Building a nanobody against CheW, one replacement at a time

The target was CheW, a chemotaxis protein from Alphaproteobacteria; proteins of this family are adaptors that link chemoreceptors to the kinase CheA. The sequence used may be only one domain of the protein.

The target chain: MSAVEAQTEDWNENDGAAGVTTSDNQLLTFYLDQQIFGIPVKYIKDIFKSTEITKVPLAPLEVAGVVNLRGHIVTAIDLRQKLCISPPKDGLQAAMNIAVDVGEEMYSFIVDKVADVTMFSKKDFEDNPTTLDEKLKELSMGIYKLEGKLLIVLDVKKIINCAEKQ

The site is a patch of neighboring strands with a few residues from a helix and loops. One strand runs from K45 to K49, with I47 as its greasy center and charged K45, D46 and K49 around it. Another runs from D112 to V117, mixing small hydrophobic residues (V114, A115, V117) with acidic ones (D112, D116). V41 and I44 add more hydrophobic surface, M96 lies near K49 and R70 brings a positive charge. So the site offers grease to cover and charges of both signs to answer.

The binder was a nanobody, a single antibody domain that makes most of its contacts through three loops, CDR1 to CDR3. Residues are numbered sequentially along each chain.

The starting nanobody: QVQLVESGGGLVQSGDSLRLSCTASGRRFSLFDIGWYRQAPGKRRELVADIRAFGSPDYADSVKGRFTISRDNTKDTVYLQMNSLKPEDTAVYYCNAFDIQTGADYWGKGTQVTVSS

Here is the predicted structure of the unmutated complex.
């Protein structure tokens, strides 16, 4: 009579890096202009200060170029451009990079600054308000209400879909 | 402003274990690289272990296999589990937090660990 099997035998006894249980509602938060955004930590492999970006001729405007991340060449996406937010006055030199991995592809999202890693309650997640900018609605999954402001949760896969239909 | 408080030091015998804690206040730890350093009398401060905001922990060769660093970002706390302690581990142990966005360093006051034979 197995009393309390607890039934939680499926945690992966993985190599024990942080032993972190990642869920879709643990977000890295960051700023573009005055607006706070979030992306799920499960996609994030690194955060680093802006580095030299090698331009790619004829690339779409939202592609800032490529960067070398510890021996890997990754495409750097200018999130202000992708989301139609005005360019920063200082250019990209003061920006931060968020390295994301979606399967076999790694990208760098260029943002103004990172803020925090925070766990949100799924019950507080809401659909995008109808007044939200059209491009933001297209590239986001919804919002969390914070004290006095909205956190917009971006859809990482939609952002990196370079083969998106013309 | 970040303030760091270490705890868990003490006097133990060779072969014993200790667990050090470093708790931050003022700002969230989640985007800091955190390190444990130690300084024995008459010696330079040396890195013992570090754990990055995103990434695997790293260890000095002299403690590899015996010490384990871990972090709990919900409590803004980093731990150093020290097993199989040796007299040469005797030192003041310091917590360091490095802000990866600004490059600023923050240090705790340290906690004494003494390992008797």
């Amino acid at each position: 009579m197995s009393a309390v099997e607890a039934q939680t035998e499926d945690w992966n006894e993985n190599d024990g890096a942080a032993g972190v249980t990642t869920s879709d509602n643990q977000l890295l938060t960051f700023y573009l202009d005055q607006q706070i955004f979030g992306i799920p930590v499960k996609y994030i492999k690194d955060i680093f200060k802006s580095t030299e970006i090698t331009k790619v001729p004829l690339a779409p405007l939202e592609v800032a170029g490529v960067v070398n991340l510890r021996g890997h060449i990754v495409t750097a996406i200018d999130l202000r451009q992708k989301l139609c937010i005005s360019p920063p006055k200082d250019g990209l030199q003061a920006a931060m990079n968020i390295a994301v991995d979606v399967g076999e592809e790694m990208y760098s999202f260029i943002v103004d600054k990172v803020a925090d890693v925070t766990m949100f309650s799924k019950k507080d997640f809401e659909d995008n308000p109808t007044t939200l900018d059209e491009k933001l609605k297209e590239l986001s999954m919804g919002i969390y209400k914070l004290e006095g402001k909205l956190l917009i949760v971006l859809d990482v896969k939609k952002i990196i879909n370079c083969a998106e239909k013309q | 402003q970040v303030q760091l408080v270490e705890s868990g030091g003490g006097l133990v015998q060779s072969g014993d274990s200790l667990r050090l804690s470093c708790t931050a206040s003022g700002r969230r730890f989640s985007l800091f690289d955190i390190g444990w350093y130690r300084q024995a009398p008459g010696k330079r401060r040396e890195l013992v272990a570090d754990i990055r905001a995103f990434g695997s922990p790293d260890y000095a060769d002299s403690v590899k296999g015996r010490f384990t660093i871990s972090r709990d970002n919900t409590k803004d706390t980093v731990y150093l589990q020290m097993n199989s302690l040796k007299p040469e581990d005797t030192a003041v142990y310091y917590c360091n937090a490095f802000d990866i966005q600004t490059g600023a360093d923050y240090w705790g006051k340290g906690t004494q660990v003494t390992v008797s034979s």

In the starting model, R28, S30 and L31 of CDR1 lay against the target's D112–V117 strand, with R28 in a salt bridge to D116. F54 of CDR2 covered I44 and I47. In CDR3, I100 sat on I47, and Q101 hydrogen-bonded with K49 and with the backbone of V114. Every structure and every binding effect described here was computed, and none has been tested at the bench.

The first variant carried R28→S, in CDR1. The arginine had packed against the target's D116 and formed a salt bridge with it. The replacement was predicted to be neutral, so the starting design remained the best design so far. S28 made no lasting contact of its own, and the modelled nanobody shifted on the target. A short serine cannot replace an arginine's charge or reach, so the lost salt bridge was probably worth little here.

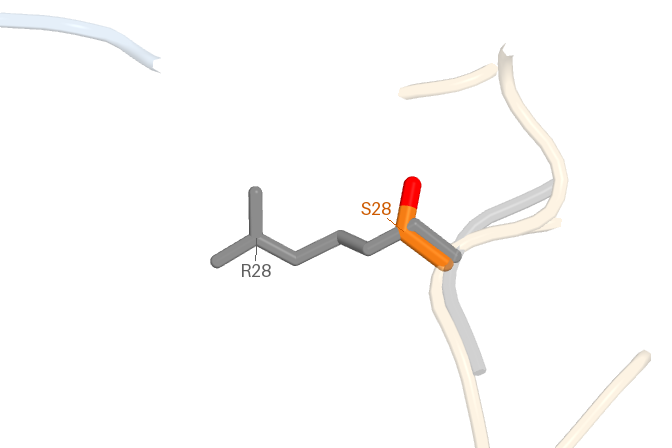
R28→S, with the old side chain in gray and the new one in orange, the old binder laid onto the new pose; target residues are blue in these close-ups, but none is close enough to be drawn here. Throughout, dashed lines are the polar contacts of just the one model drawn; the description keeps to bonds found in a majority of the models.

Next came G103→E, in CDR3. Glycine has no side chain, and G103 had no lasting contact with the target. This variant was a better predicted binder than the starting design, and it became the best design so far. E103 now lay against the target's K49, and the pose shifted. Elsewhere, the binder's R52 gained a salt bridge with the target's D46. Opposite charges on E103 and K49 plausibly helped, though the shift makes it hard to say how much of the gain was local.

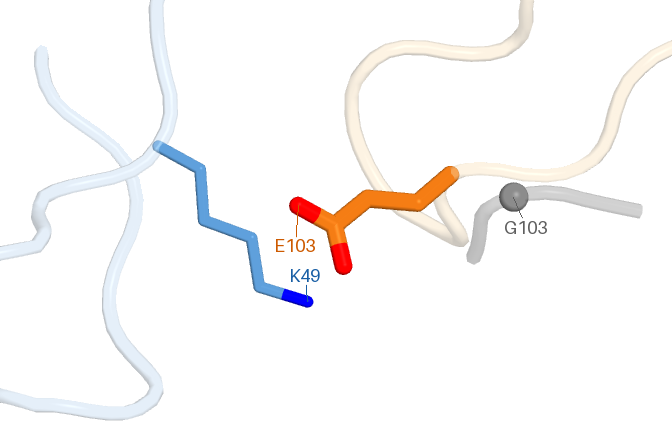
G103→E, shown with K49 of the target.

With E103 in place, I100→L was modelled. I100, in CDR3, packed on the target's I47. Against the best design so far, this was a poorer predicted binder, and isoleucine was kept. L100 still covered I47, but the pose moved: F54 picked up a contact with D46, while L31 lost A115 and D116 and R52 lost its salt bridge with D46. Leucine is as greasy as isoleucine but branches differently, so the cost may have come from shape and its knock-on effects, not from lost hydrophobicity.

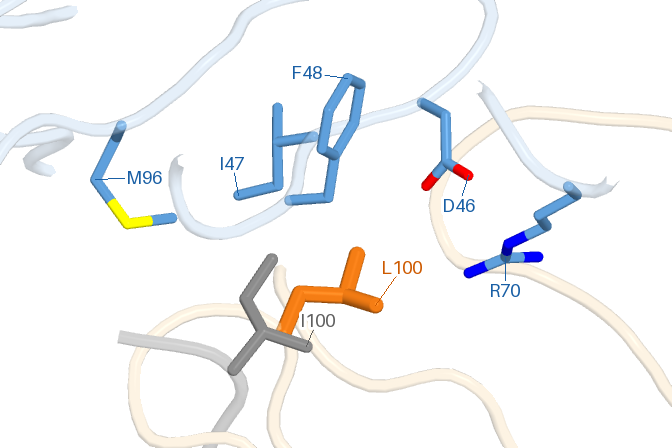
I100→L, shown with D46, I47, F48, R70 and M96 of the target.

Position 28 came up again with R28→F. The arginine still held its salt bridge with the target's D116. Affinity was expected to stay about the same, so the replacement was not carried forward. F28 packed on A115 and D116 instead. An aromatic ring gives up the charge but offers more surface for packing, and the two may roughly have cancelled out.

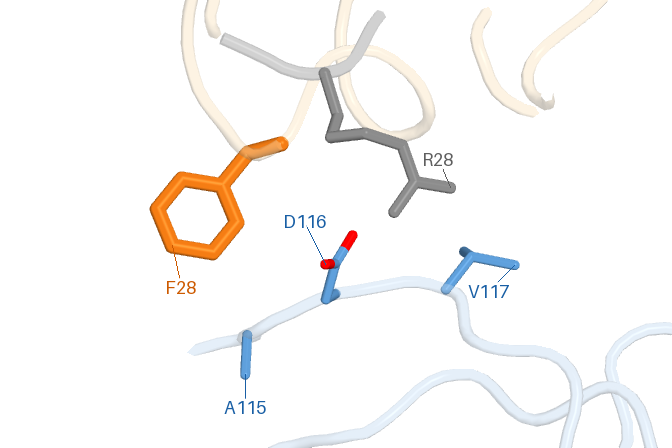
R28→F, shown with A115, D116 and V117 of the target.

The following variant was S56→L, in CDR2, where the serine had no lasting contact with the target. It too was predicted to be neutral, and S56 stayed. L56 also found no lasting contact, and L31 lost its packing on D116. A larger greasy side chain has little to offer where it meets no partner.

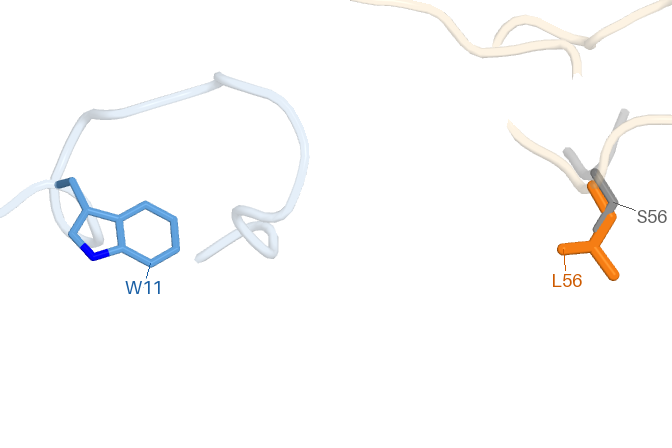
S56→L, shown with W11 of the target.

R52→L, also in CDR2, changed a residue with two charged neighbors: R52 formed a salt bridge with the target's D46 but also sat near R70, a like charge. The variant was a poorer predicted binder, and R52 was retained. L52 made no lasting contact. Leucine removes the repulsion from R70 as well as the attraction to D46, so the attraction was probably the more important of the two.

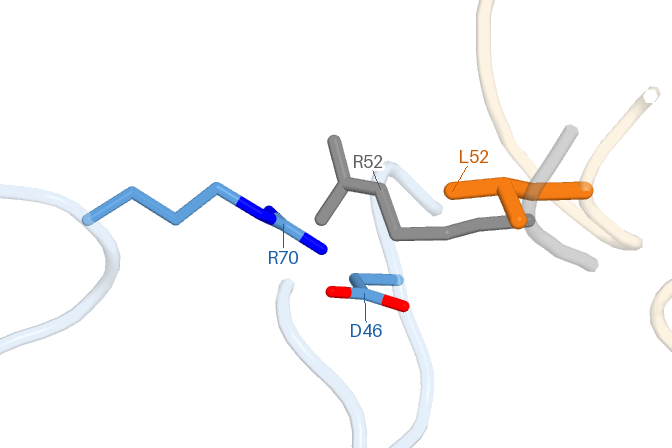
R52→L, shown with D46 and R70 of the target.

Then CDR1 was changed at D33→N. D33 had made no lasting contact with the target. This replacement was predicted to be strongly beneficial, and the variant, carrying both E103 and N33, became the best design so far. The side chain of N33 hydrogen-bonded to the backbone of I47, in the middle of the site. The pose shifted too: L31 moved off V114 and A115 and onto V117, S30 lost its hydrogen bond to D116, R52 packed on D46 and F98 packed on K49. Asparagine is almost the same size as aspartate but carries no charge, which may suit a position close to the target's acidic D46.

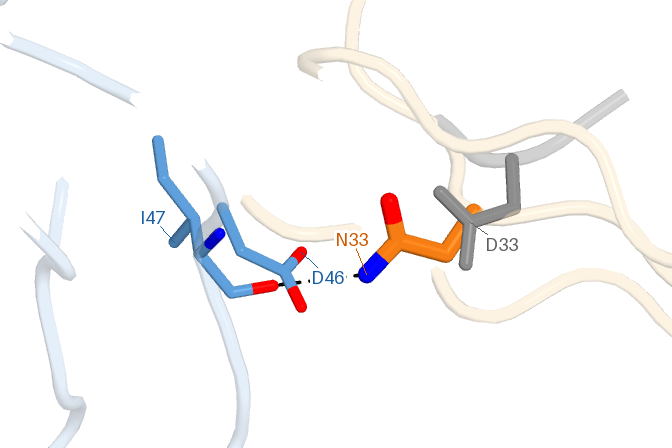
D33→N, shown with D46 and I47 of the target.

F54→W followed. In the best design so far, F54 of CDR2 packed on the target's V41, I44 and I47. The replacement was expected to reduce affinity by a large margin, and phenylalanine was kept. W54 actually touched more of the target, adding K45 and D46 to the same three residues. But the pose shifted, N33 lost its hydrogen bond to I47, and R52 came away from D46, while S30 and L31 returned to some of their earlier contacts. Tryptophan is bulkier than phenylalanine, and making room for it may have displaced the rest of the interface.

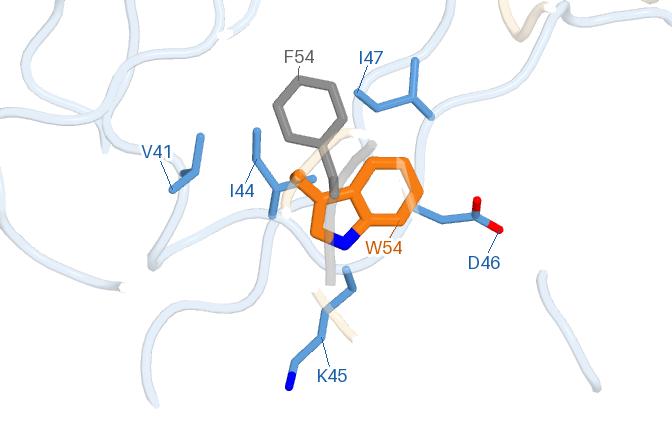
F54→W, with the old binder laid onto the new pose, shown with V41, I44, K45, D46 and I47 of the target.

I100→L was then repeated, now in the presence of N33. Here I100 packed on both I47 and V114 of the target. This time the replacement was predicted to be neutral, and isoleucine remained. L100 kept I47 but lost V114. The same exchange had looked harmful before N33 was present, so its effect seems to depend on the surrounding design; the contacts do not show why.

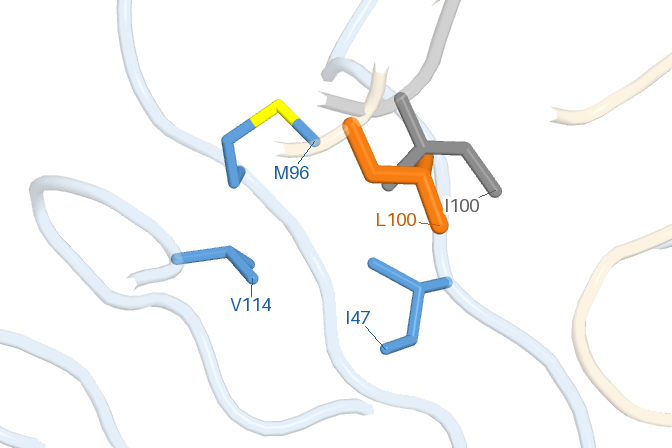
I100→L in the later design, shown with I47, M96 and V114 of the target.

The next variant was D50→R, in CDR2. D50 had only a marginal contact with the target's R70. The result was a much poorer predicted binder, and D50 stayed. R50 made no lasting contact, the pose shifted, and N33 lost its hydrogen bond to I47, as R52 did its packing on D46. Swapping a negative charge for a positive one near R70 probably turned a mild attraction into repulsion.

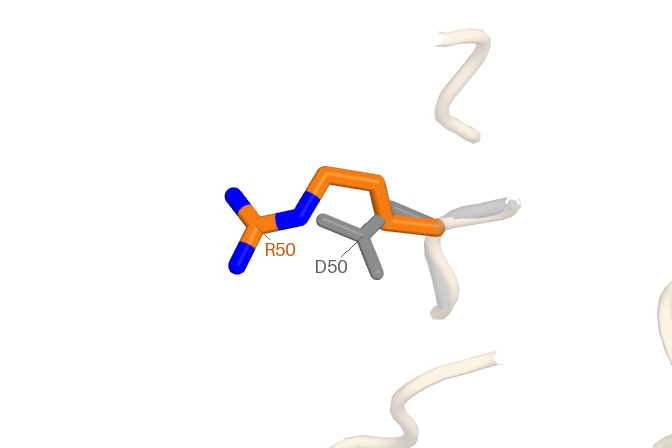
D50→R, with the old binder laid onto the new pose; no target residue is close enough to be drawn.

D58→K made a similar charge reversal elsewhere in CDR2. D58, too, only grazed R70. The replacement was predicted to be strongly deleterious, and the aspartate was kept. K58 held on to nothing on the target, and the shifted pose again lacked the N33 hydrogen bond and the R52 packing, though S30 regained D116 and L31 reached L28. Like charges on K58 and R70 are the likeliest reason.

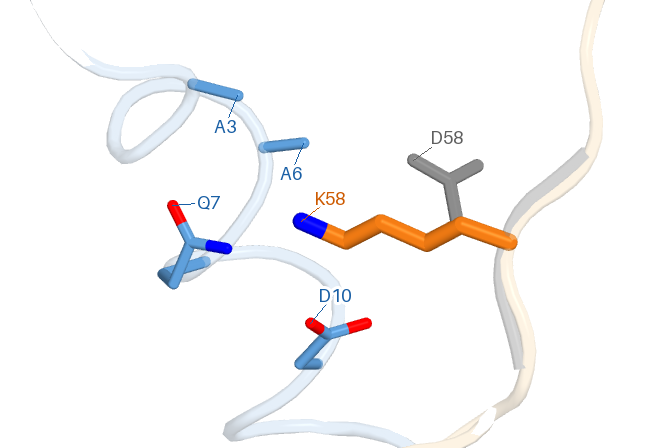
D58→K, with the old binder laid onto the new pose, shown with A3, A6, Q7 and D10 of the target.

Position 54 returned with F54→M, replacing the ring that covered V41, I44 and I47. A large loss of affinity was expected, and F54 stayed in the best design so far. M54 packed on I44, D46, I47 and V117 but no longer on V41. The pose shifted, N33 lost its hydrogen bond and F98 left K49. Methionine is hydrophobic but flexible and not aromatic, so it may not fill the space as a rigid ring does.

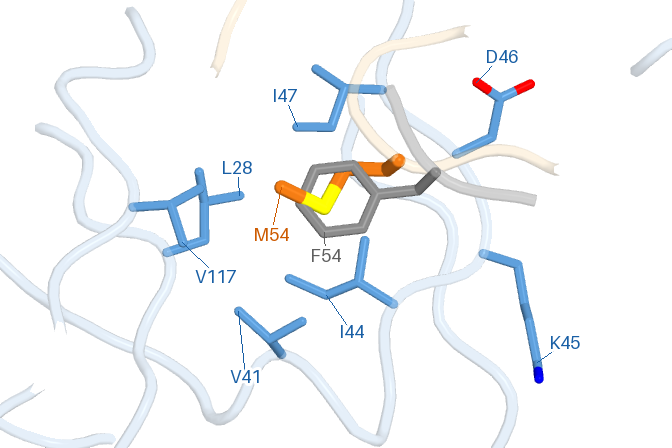
F54→M, shown with L28, V41, I44, K45, D46, I47 and V117 of the target.

I100→Y put an aromatic ring where isoleucine had packed on I47 and V114. It was a far poorer predicted binder, and I100 was retained. Y100 made only faint contact with I47 and K49. Q101 recovered contacts with K49 and M96, but N33, R52 and F98 lost theirs with I47, D46 and K49. Tyrosine is larger and more polar than isoleucine, a doubtful match for this greasy spot.

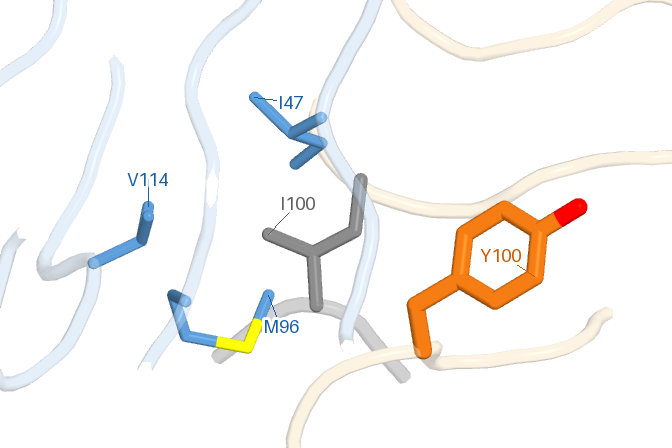
I100→Y, shown with I47, M96 and V114 of the target.

At the same position, I100→M exchanged one hydrophobic side chain for another, in place of the same packing on I47 and V114. It was predicted to be strongly deleterious, and isoleucine stayed. M100 kept I47 and gained M96, but the pose shifted and F98 lost both K49 and M96. The longer methionine may have crowded F98 out.

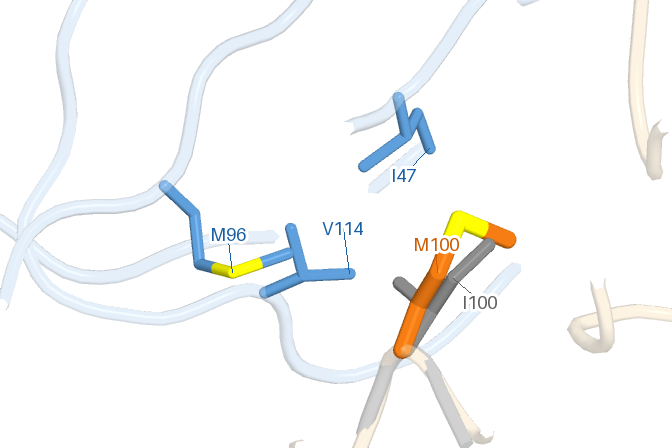
I100→M, shown with I47, M96 and V114 of the target.

Last came D58→R, at the aspartate that grazed R70. Affinity was expected to fall sharply, and D58 was kept. R58 had no lasting contact, and the nanobody adopted a different modelled pose. As with lysine, a positive charge facing R70 is the plausible cause.

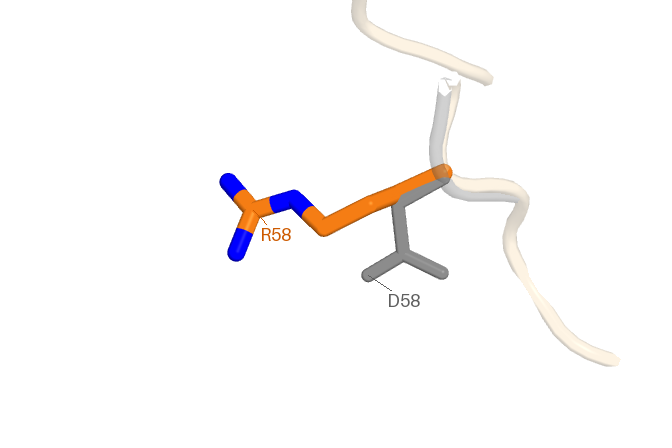
D58→R, with the old binder laid onto the new pose; no target residue is close enough to be drawn.

The overall best design was therefore the starting nanobody with G103→E + D33→N, a far better predicted binder than the start. Its modelled interface is only moderately confident.

The best design: QVQLVESGGGLVQSGDSLRLSCTASGRRFSLFNIGWYRQAPGKRRELVADIRAFGSPDYADSVKGRFTISRDNTKDTVYLQMNSLKPEDTAVYYCNAFDIQTEADYWGKGTQVTVSS

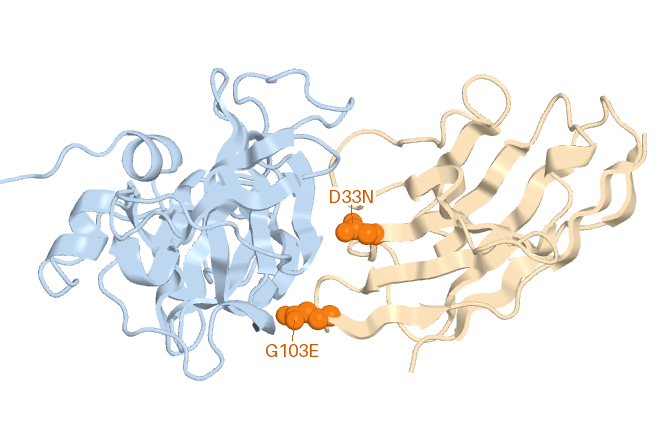
The whole complex of the best design, with the target in pale blue, the binder in pale orange, and the side chains that differ from the start as orange spheres.

What does this target want from a binder? The predictions favor a greasy center held in place by matched polar contacts. At position 54, they favor phenylalanine over V41, I44 and I47; both a bulkier ring and a flexible chain scored poorly, even with plenty of contacts. At position 100, they favor isoleucine against I47 and V114. Leucine may be tolerated once N33 is present, but tyrosine and methionine are best avoided.

Around that center, position 33 favors a neutral side chain that can hydrogen-bond to the backbone of I47. Most of the strongly deleterious replacements lost that bond, though I100→M did not, so it is not the whole story. Position 52 favors a positive charge for D46, and position 103 a negative one for K49, though both benefits are tied up with shifts in pose. Positions 50 and 58 should stay acidic or at least avoid a positive charge, because R70 is close by. Positions 28 and 56 look permissive, so they are unlikely places to gain much affinity. The broader lesson is to judge a replacement by what it does to the whole interface: a side chain can gain contacts of its own while the design around it loses more.